Editing an antibody against a Rhodocyclaceae response regulator

The target was a response regulator from a Rhodocyclaceae bacterium, possibly a single domain of it: METLPSSAADRRSTGVRSVLLVDNASVLPGLTRLISGEAPRLRLAGATECTVQALGIAAAQCPDVIVADVFRPGRDGLAALAQLLQAGRPVVVLTCSDDATTRALALGAGAHSLVSKLSPACELLAAIDAAGC

The starting antibody Fv, numbered sequentially along each chain, was: VH: DVQLQESGPSLVKPSQTLSLTCSVTGDSIINKIWSWIRKFPGNRLEYMGFVLNDENKTYNPSLKSRISITRDTSKNQYYLDLNSVTTEDTATYYCANGALQYWGQGTLVTVSA VL: DIVLTQSPATLSVTPGNSVSLSCRASQSVYRSLHWYQQKSHESPRLLIKYASTLESGIPSRFSGSGSGTDFTLSINSVETEDFGMYFCQQRRRNPLTFGGGTKLEIK

Folding the sequences together gives this model.
Amino acid sequence: METLPSSAADRRSTGVRSVLLVDNASVLPGLTRLISGEAPRLRLAGATECTVQALGIAAAQCPDVIVADVFRPGRDGLAALAQLLQAGRPVVVLTCSDDATTRALALGAGAHSLVSKLSPACELLAAIDAAGC
Amino acid sequence: DVQLQESGPSLVKPSQTLSLTCSVTGDSIINKIWSWIRKFPGNRLEYMGFVLNDENKTYNPSLKSRISITRDTSKNQYYLDLNSVTTEDTATYYCANGALQYWGQGTLVTVSA
Amino acid sequence: DIVLTQSPATLSVTPGNSVSLSCRASQSVYRSLHWYQQKSHESPRLLIKYASTLESGIPSRFSGSGSGTDFTLSINSVETEDFGMYFCQQRRRNPLTFGGGTKLEIK
């Protein structure tokens, strides 16, 4: 059971949550600004487009949440997701490909949740809060 | 199915280096996180550290500079070296993946004169 | 380091009864708290991840709850194969740490 609080003090967490971003270089500046706009509640642990580098950062920095677009064109998104999950951190999948089949496969593979890139930014922030809670 | 198996000596003398091998089958070790954990007499577990590649390793500060975790991708193995051991390093040593889902069977290493 | 304190150290139970095992963290680990079982002569087995998510293949009589600093592992209707050690483990900060364990034994 999770009740979204009306203030930061009631969010079932009392600390700063760190976020690792994994996406294309063209997308990362916008996501970085979104996370920075939630300071000090959210903090950037790192940002990279490289899955292997993301694993290294995750293991070293222990981010509370990984936000990753793993379903990028020309890549096996489920293999990339499985790789990121090796870090033992919650993964929120951020994607343009949020059809019912992709969602079921991502959640079945172990993603915490999946958020459409076409959704309002508040949906991503809510998913980050839920995964980091 | 991923399987891990520890191998190495069961007895090591104080001041020597404890060296163990983890053999991984059913998956490639490349671009994945691989860990070492130990369990002391009395059931205390200690996470020792991990290796992803030469540039991405992290060790428990309690082990200071005594620990080294390395790998050989051509053999699909990774290794633990623990220098300058004492009797307090007597433990069962486990290899495991990064998420600590898949564990080897463990190998007891006794440090004794 | 984040210290995880498990209680009780030993819990004796008759099969068929239900039990709860406690893990308390020295600082908030949010939901980055995981539960392991270790039977005699076996390796640790992951039971619960992220405080409450049951690992694939684990019987539904196991459940987890809590967040922040206080966590509980519950076993509904203990079976004879459930006896052994139970450890909590946090991944909030390096170094990753384990609790001291609870021994579940037959009454």

All structures and binding effects here were predicted by computation, not measured.

The first step changed heavy-chain asparagine 56 to phenylalanine. The asparagine had rested against the target's Gly56. The variant was predicted to perform better than the starting design. The ring reached target Gln53 and Ile57 as well as Gly56, probably because a glycine leaves room on a helix for a broad, flat side chain. This design became the parent for further edits.

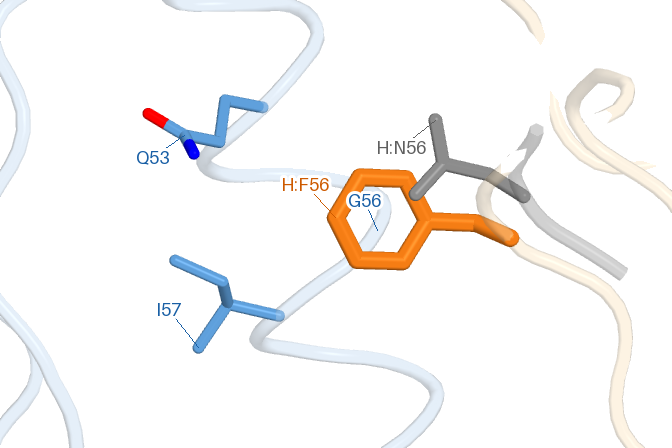
Heavy-chain asparagine 56 to phenylalanine beside target Gln53, Gly56 and Ile57, with the old side chain gray, the new one orange and the target blue. Here and below, any dashes link polar atoms that lie close in one sampled model; a bond that most other predictions lack is treated as absent in the text.

The next step changed heavy-chain threonine 58 to phenylalanine and light-chain tyrosine 50 to phenylalanine. The threonine had grazed target Ala60, while the tyrosine lay against Gly88, Arg89 and Pro90 and hydrogen-bonded to the backbone there. The edits reinforced the predicted interaction, and both were kept. Heavy-chain Phe58 made no lasting contact, and light-chain Phe50 kept the packing without the hydrogen bonds. Light-chain Arg91 gained packing on target Ala87 and Arg89, which may have helped, but neither edit could be credited alone.

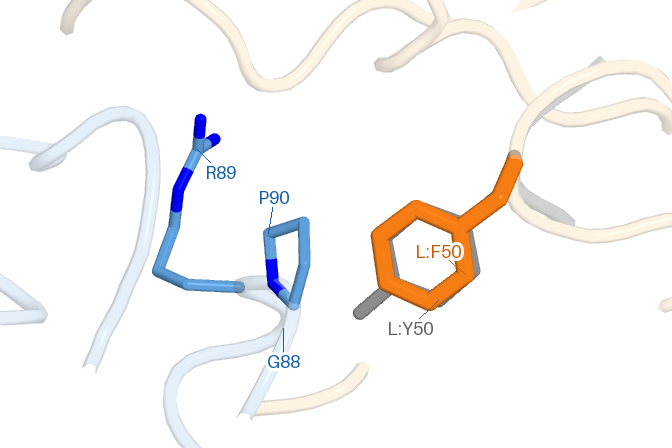
Light-chain tyrosine 50 to phenylalanine, with target Gly88, Arg89 and Pro90.

Then came light-chain phenylalanine 50 to tyrosine with light-chain asparagine 94 to aspartate. The ring had covered target Gly88 to Pro90, and the asparagine had hydrogen-bonded to the backbone of Ala59 and Ala60. With these installed, the design was predicted to be a far inferior binder, and no reliable pose emerged. Earlier designs had accommodated the tyrosine, so suspicion fell on the aspartate, which cannot donate hydrogen bonds to backbone carbonyls.

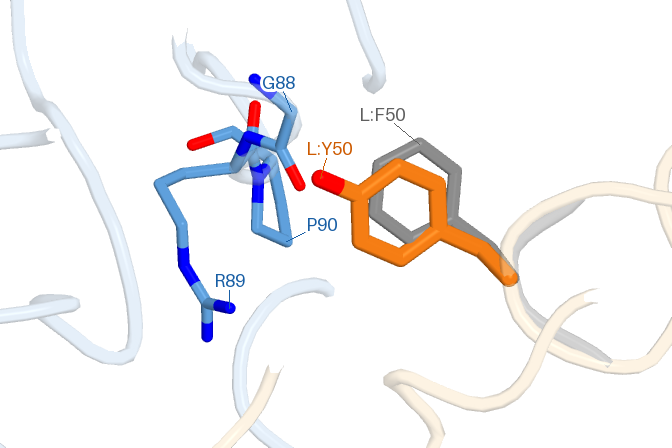
Light-chain phenylalanine 50 to tyrosine, laid onto the earlier pose, with target Gly88, Arg89 and Pro90.

The following step changed light-chain arginine 91 to glutamine. The arginine had lain along target Ala87, Gly88 and Arg89, hydrogen-bonding to the Ala87 backbone and, through its own backbone, to Arg89. Binding was expected to be weaker than the parent's. Glutamine kept those bonds but packed only on Gly88, suggesting that arginine's length mattered.

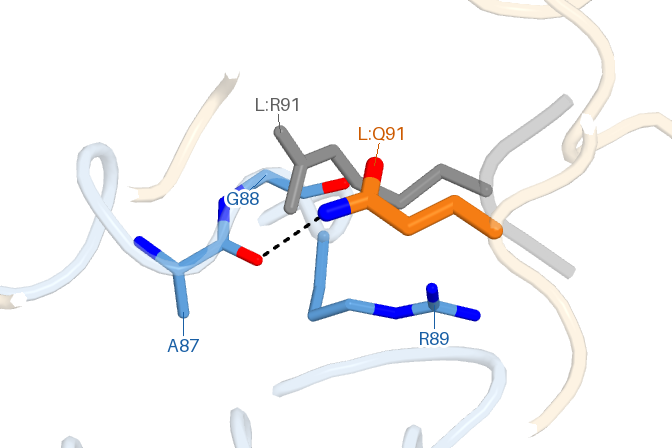
Light-chain arginine 91 to glutamine, with target Ala87, Gly88 and Arg89.

From the same parent and the same contacts, light-chain arginine 91 was changed to tyrosine. This variant was predicted to perform far worse. The ring packed on target Gly88 and Arg89 but lost both the packing and the hydrogen bond at Ala87. The site seemed to prefer a long, flexible hydrogen-bond donor, so arginine stayed.

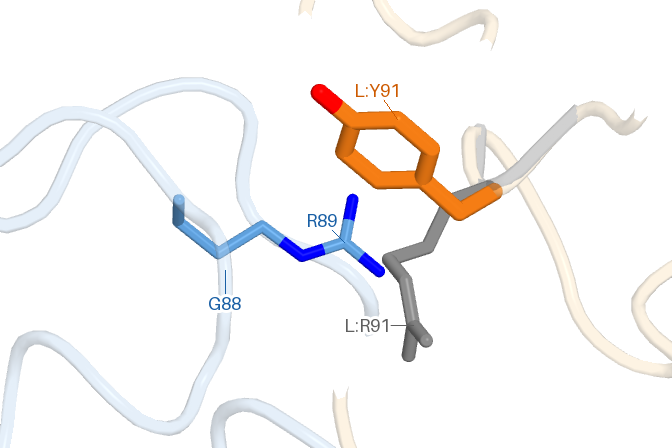
Light-chain arginine 91 to tyrosine, the old binder laid onto the new pose, with target Gly88 and Arg89.

Next, heavy-chain phenylalanine 56 to isoleucine was paired with light-chain arginine 93 to glycine. The ring had spanned target Gln53, Gly56 and Ile57, while the arginine only brushed Ser13 and Cys62. The edits severely undermined the modelled interaction and were dropped. Isoleucine reached only Gly56, and the new glycine just grazed Cys62. Lost helix coverage was a plausible cause, though glycine could also have loosened its loop.

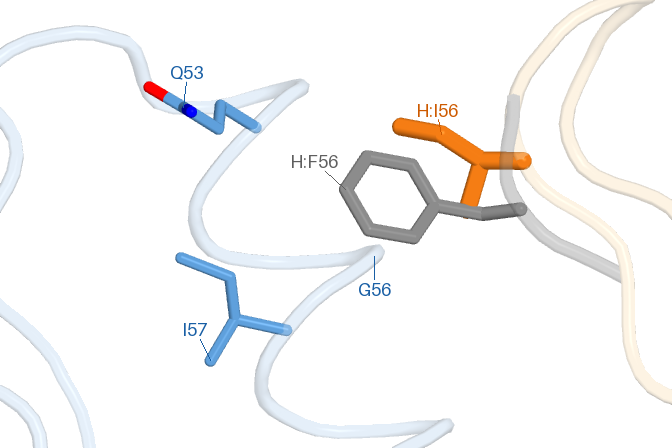
Heavy-chain phenylalanine 56 to isoleucine, with target Gln53, Gly56 and Ile57.

Another step changed heavy-chain glycine 98 to glutamate and light-chain serine 32 to lysine. The glycine had skimmed target Gln86, and the serine had hydrogen-bonded to Arg89. With both installed, the prediction was for a far inferior binder. The glutamate met target Ala87, and the lysine traded Arg89 for Asp64, Pro90 and Gly132. Meanwhile heavy-chain Ala99 lost its packing on Gln86, and light-chain Arg91 its packing on Ala87 and Gly88. Either larger, charged residue may have crowded this region, and neither was kept.

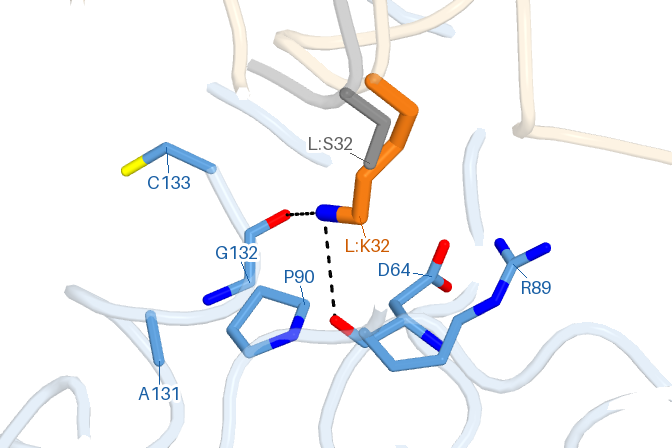
Light-chain serine 32 to lysine, with target Asp64, Arg89, Pro90 and Ala131 to Cys133.

Heavy-chain glutamine 101 to asparagine was then tried with light-chain tyrosine 30 to lysine. The glutamine had no regular target contact, while the tyrosine leaned on Arg17, Asp64 and Cys133. Binding was expected to be stronger than the parent's, and this became the new parent. Asn101 also stayed clear, but Lys30 formed a salt bridge with target Asp64, despite the like charge of nearby Arg17. Light-chain Ser32 and Phe50 gained contact with Cys133, although Arg91 lost some packing. The salt bridge was the likeliest explanation, but the lysine was not tested alone.

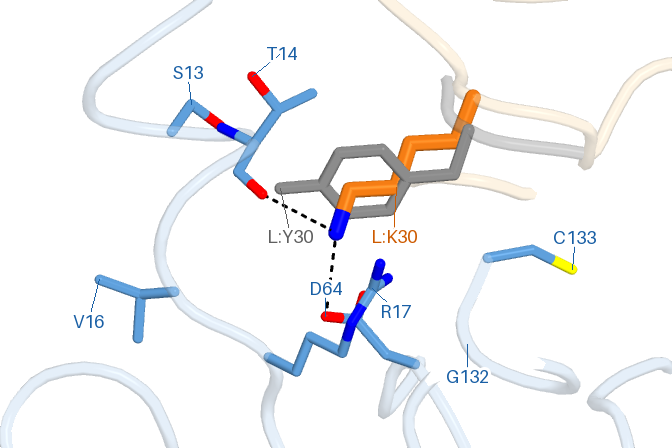
Light-chain tyrosine 30 to lysine, with target residues including Arg17, Asp64 and Cys133.

The next step changed heavy-chain isoleucine 33 to threonine and light-chain serine 28 to proline. The isoleucine had touched target Leu55, and the serine had no consistent partner. The variant was predicted to perform on par with the parent, which stayed. Threonine still reached Leu55, proline stayed off the target, and heavy-chain Asn97 gained a hydrogen bond to Gln86. A smaller side chain apparently sufficed at position 33.

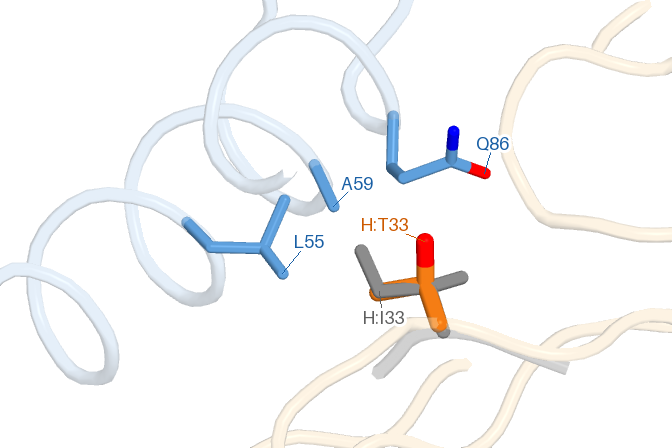
Heavy-chain isoleucine 33 to threonine, with target Leu55, Ala59 and Gln86.

Then heavy-chain leucine 52 to serine was combined with heavy-chain phenylalanine 56 to isoleucine. The leucine had sat against target Val52 and Leu55, and the ring against Gln53, Gly56 and Ile57. The predicted interaction was badly undermined, and both edits were discarded. Serine lost touch with the target, and isoleucine met only Val52 and Gly56. Together they probably left too little nonpolar surface against the helix.

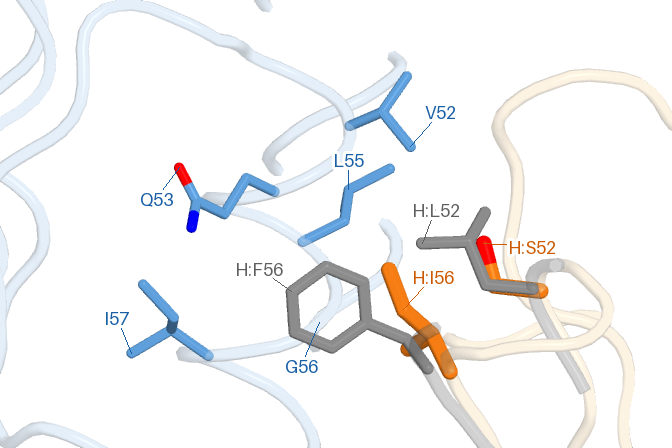
Heavy-chain phenylalanine 56 to isoleucine and leucine 52 to serine, with target Val52, Gln53 and Leu55 to Ile57.

Heavy-chain isoleucine 33 to proline again replaced the residue touching target Leu55. With proline installed, the design was modelled as an equivalent binder and was not adopted. Proline packed on target Gln86 instead, and heavy-chain Asn97 again bonded to Gln86. These contacts may have offset the loss, or the Leu55 contact from here may have mattered little.

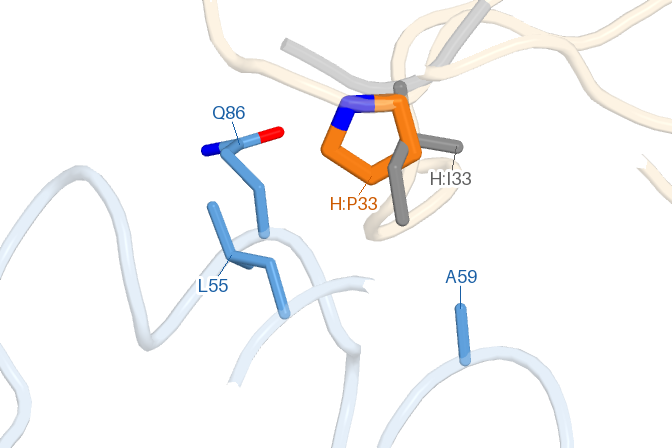
Heavy-chain isoleucine 33 to proline, with target Leu55, Ala59 and Gln86.

Light-chain serine 28 to lysine altered a position with no persistent target contact. Expected binding was on par with the parent's, and the parent stayed. The lysine found no partner either, which probably explained the tie, despite small contact shifts around target Asp64 and Cys133.

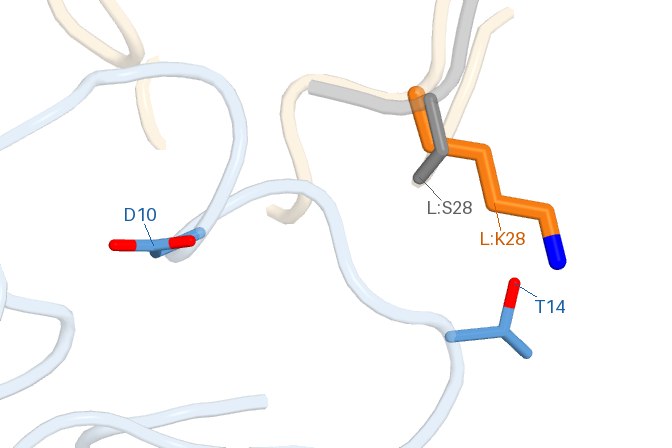
Light-chain serine 28 to lysine, with target Asp10 and Thr14.

The following step changed heavy-chain leucine 52 to glycine and light-chain arginine 31 to serine. The leucine had covered target Val52 and Leu55, and the arginine had rested on Cys133. The variant was predicted to perform far worse than the parent and was set aside. Glycine made no lasting contact, and serine scarcely reached Cys133. Heavy-chain Phe56 also lost Ile57, while light-chain Ser32 and Phe50 lost Cys133. Packing thinned at both ends of the interface, so either edit could have been responsible.

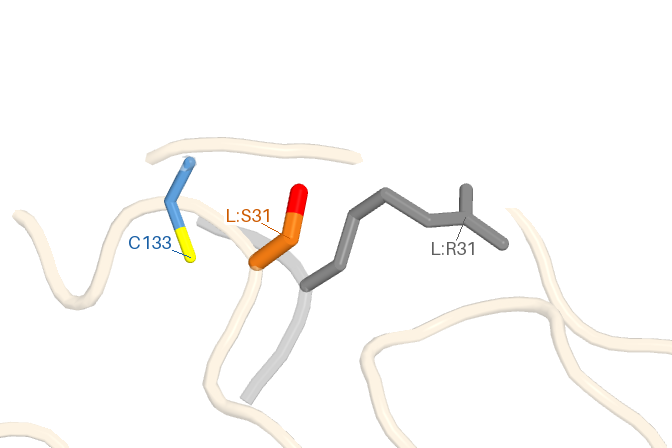
Light-chain arginine 31 to serine, with target Cys133.

Next came heavy-chain isoleucine 29 to leucine with light-chain phenylalanine 50 to tyrosine. The isoleucine had been out of contact, and the ring had touched target Arg89, Pro90 and Cys133. The edits left the predicted interaction essentially undisturbed and were not carried forward. Leucine remained out of contact, while tyrosine added packing on Gly88 and hydrogen bonds to the Gly88 and Arg89 backbone. The hydroxyl thus seemed optional, perhaps because those bonds merely replaced ones to water. Its acceptance here also strengthened the earlier case against light-chain Asp94.

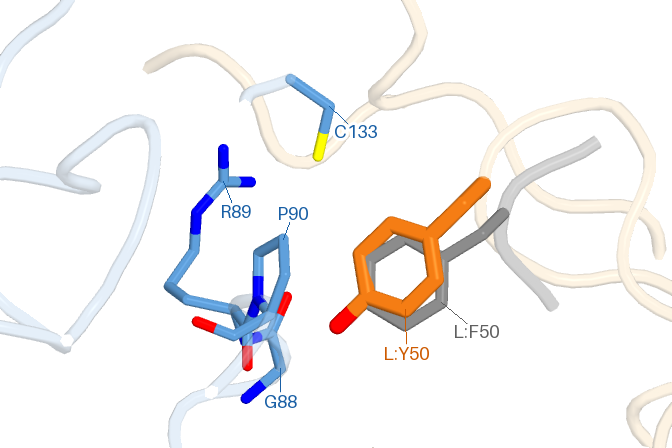
Light-chain phenylalanine 50 to tyrosine, with target Gly88 to Pro90 and Cys133.

Heavy-chain glycine 98 to aspartate was paired with light-chain glutamine 27 to leucine. The glycine had grazed target Gln86, and the glutamine Asp10. With these installed, a far inferior binder was predicted. Aspartate pressed on Gln86, leucine had no stable contact, and light-chain Ser32 lost its bonds to target Arg89 and Cys133. As with the earlier glutamate, an acidic side chain may have fitted poorly at position 98, though neither was tried alone.

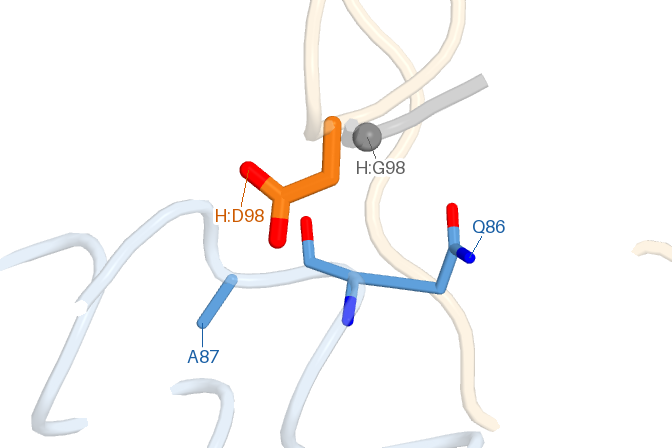
Heavy-chain glycine 98 to aspartate, with target Gln86 and Ala87.

The best design overall came from the eighth step and was predicted, with a confident interface, to bind far better than the start. It carried heavy-chain Phe56, Phe58 and Asn101, and light-chain Lys30 and Phe50: VH: DVQLQESGPSLVKPSQTLSLTCSVTGDSIINKIWSWIRKFPGNRLEYMGFVLNDEFKFYNPSLKSRISITRDTSKNQYYLDLNSVTTEDTATYYCANGALNYWGQGTLVTVSA VL: DIVLTQSPATLSVTPGNSVSLSCRASQSVKRSLHWYQQKSHESPRLLIKFASTLESGIPSRFSGSGSGTDFTLSINSVETEDFGMYFCQQRRRNPLTFGGGTKLEIK

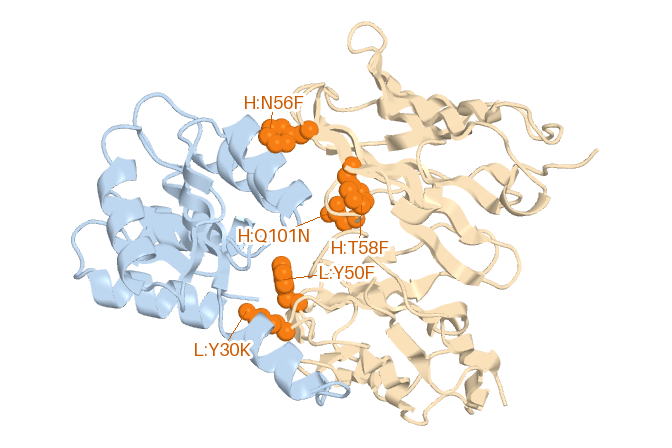
The final complex, with the target pale blue, the binder pale orange and the side chains that differ from the start as orange spheres.

On the target helix from Val52 to Ala59, the predictions favored broad nonpolar coverage, with an aromatic ring at heavy-chain 56 and leucine at heavy-chain 52. Along target Gln86 to Pro90, they favored a long hydrogen-bond donor, arginine, at light-chain 91 and either aromatic ring at light-chain 50, while heavy-chain Ala99 paired backbones with Gln86. Target Asp64 suited positive partners at light-chain 30 and 92, and light-chain Arg31 rested on Cys133. Heavy-chain 33 and light-chain 28 tolerated change.

The predictions argued against glutamine and especially tyrosine at light-chain 91. With less certainty, because the edits came in pairs, they favored keeping light-chain Asn94 as a donor to the Ala59 and Ala60 backbone, leaving heavy-chain Gly98 and light-chain Ser32 small and uncharged, and avoiding smaller side chains at heavy-chain 52 and 56.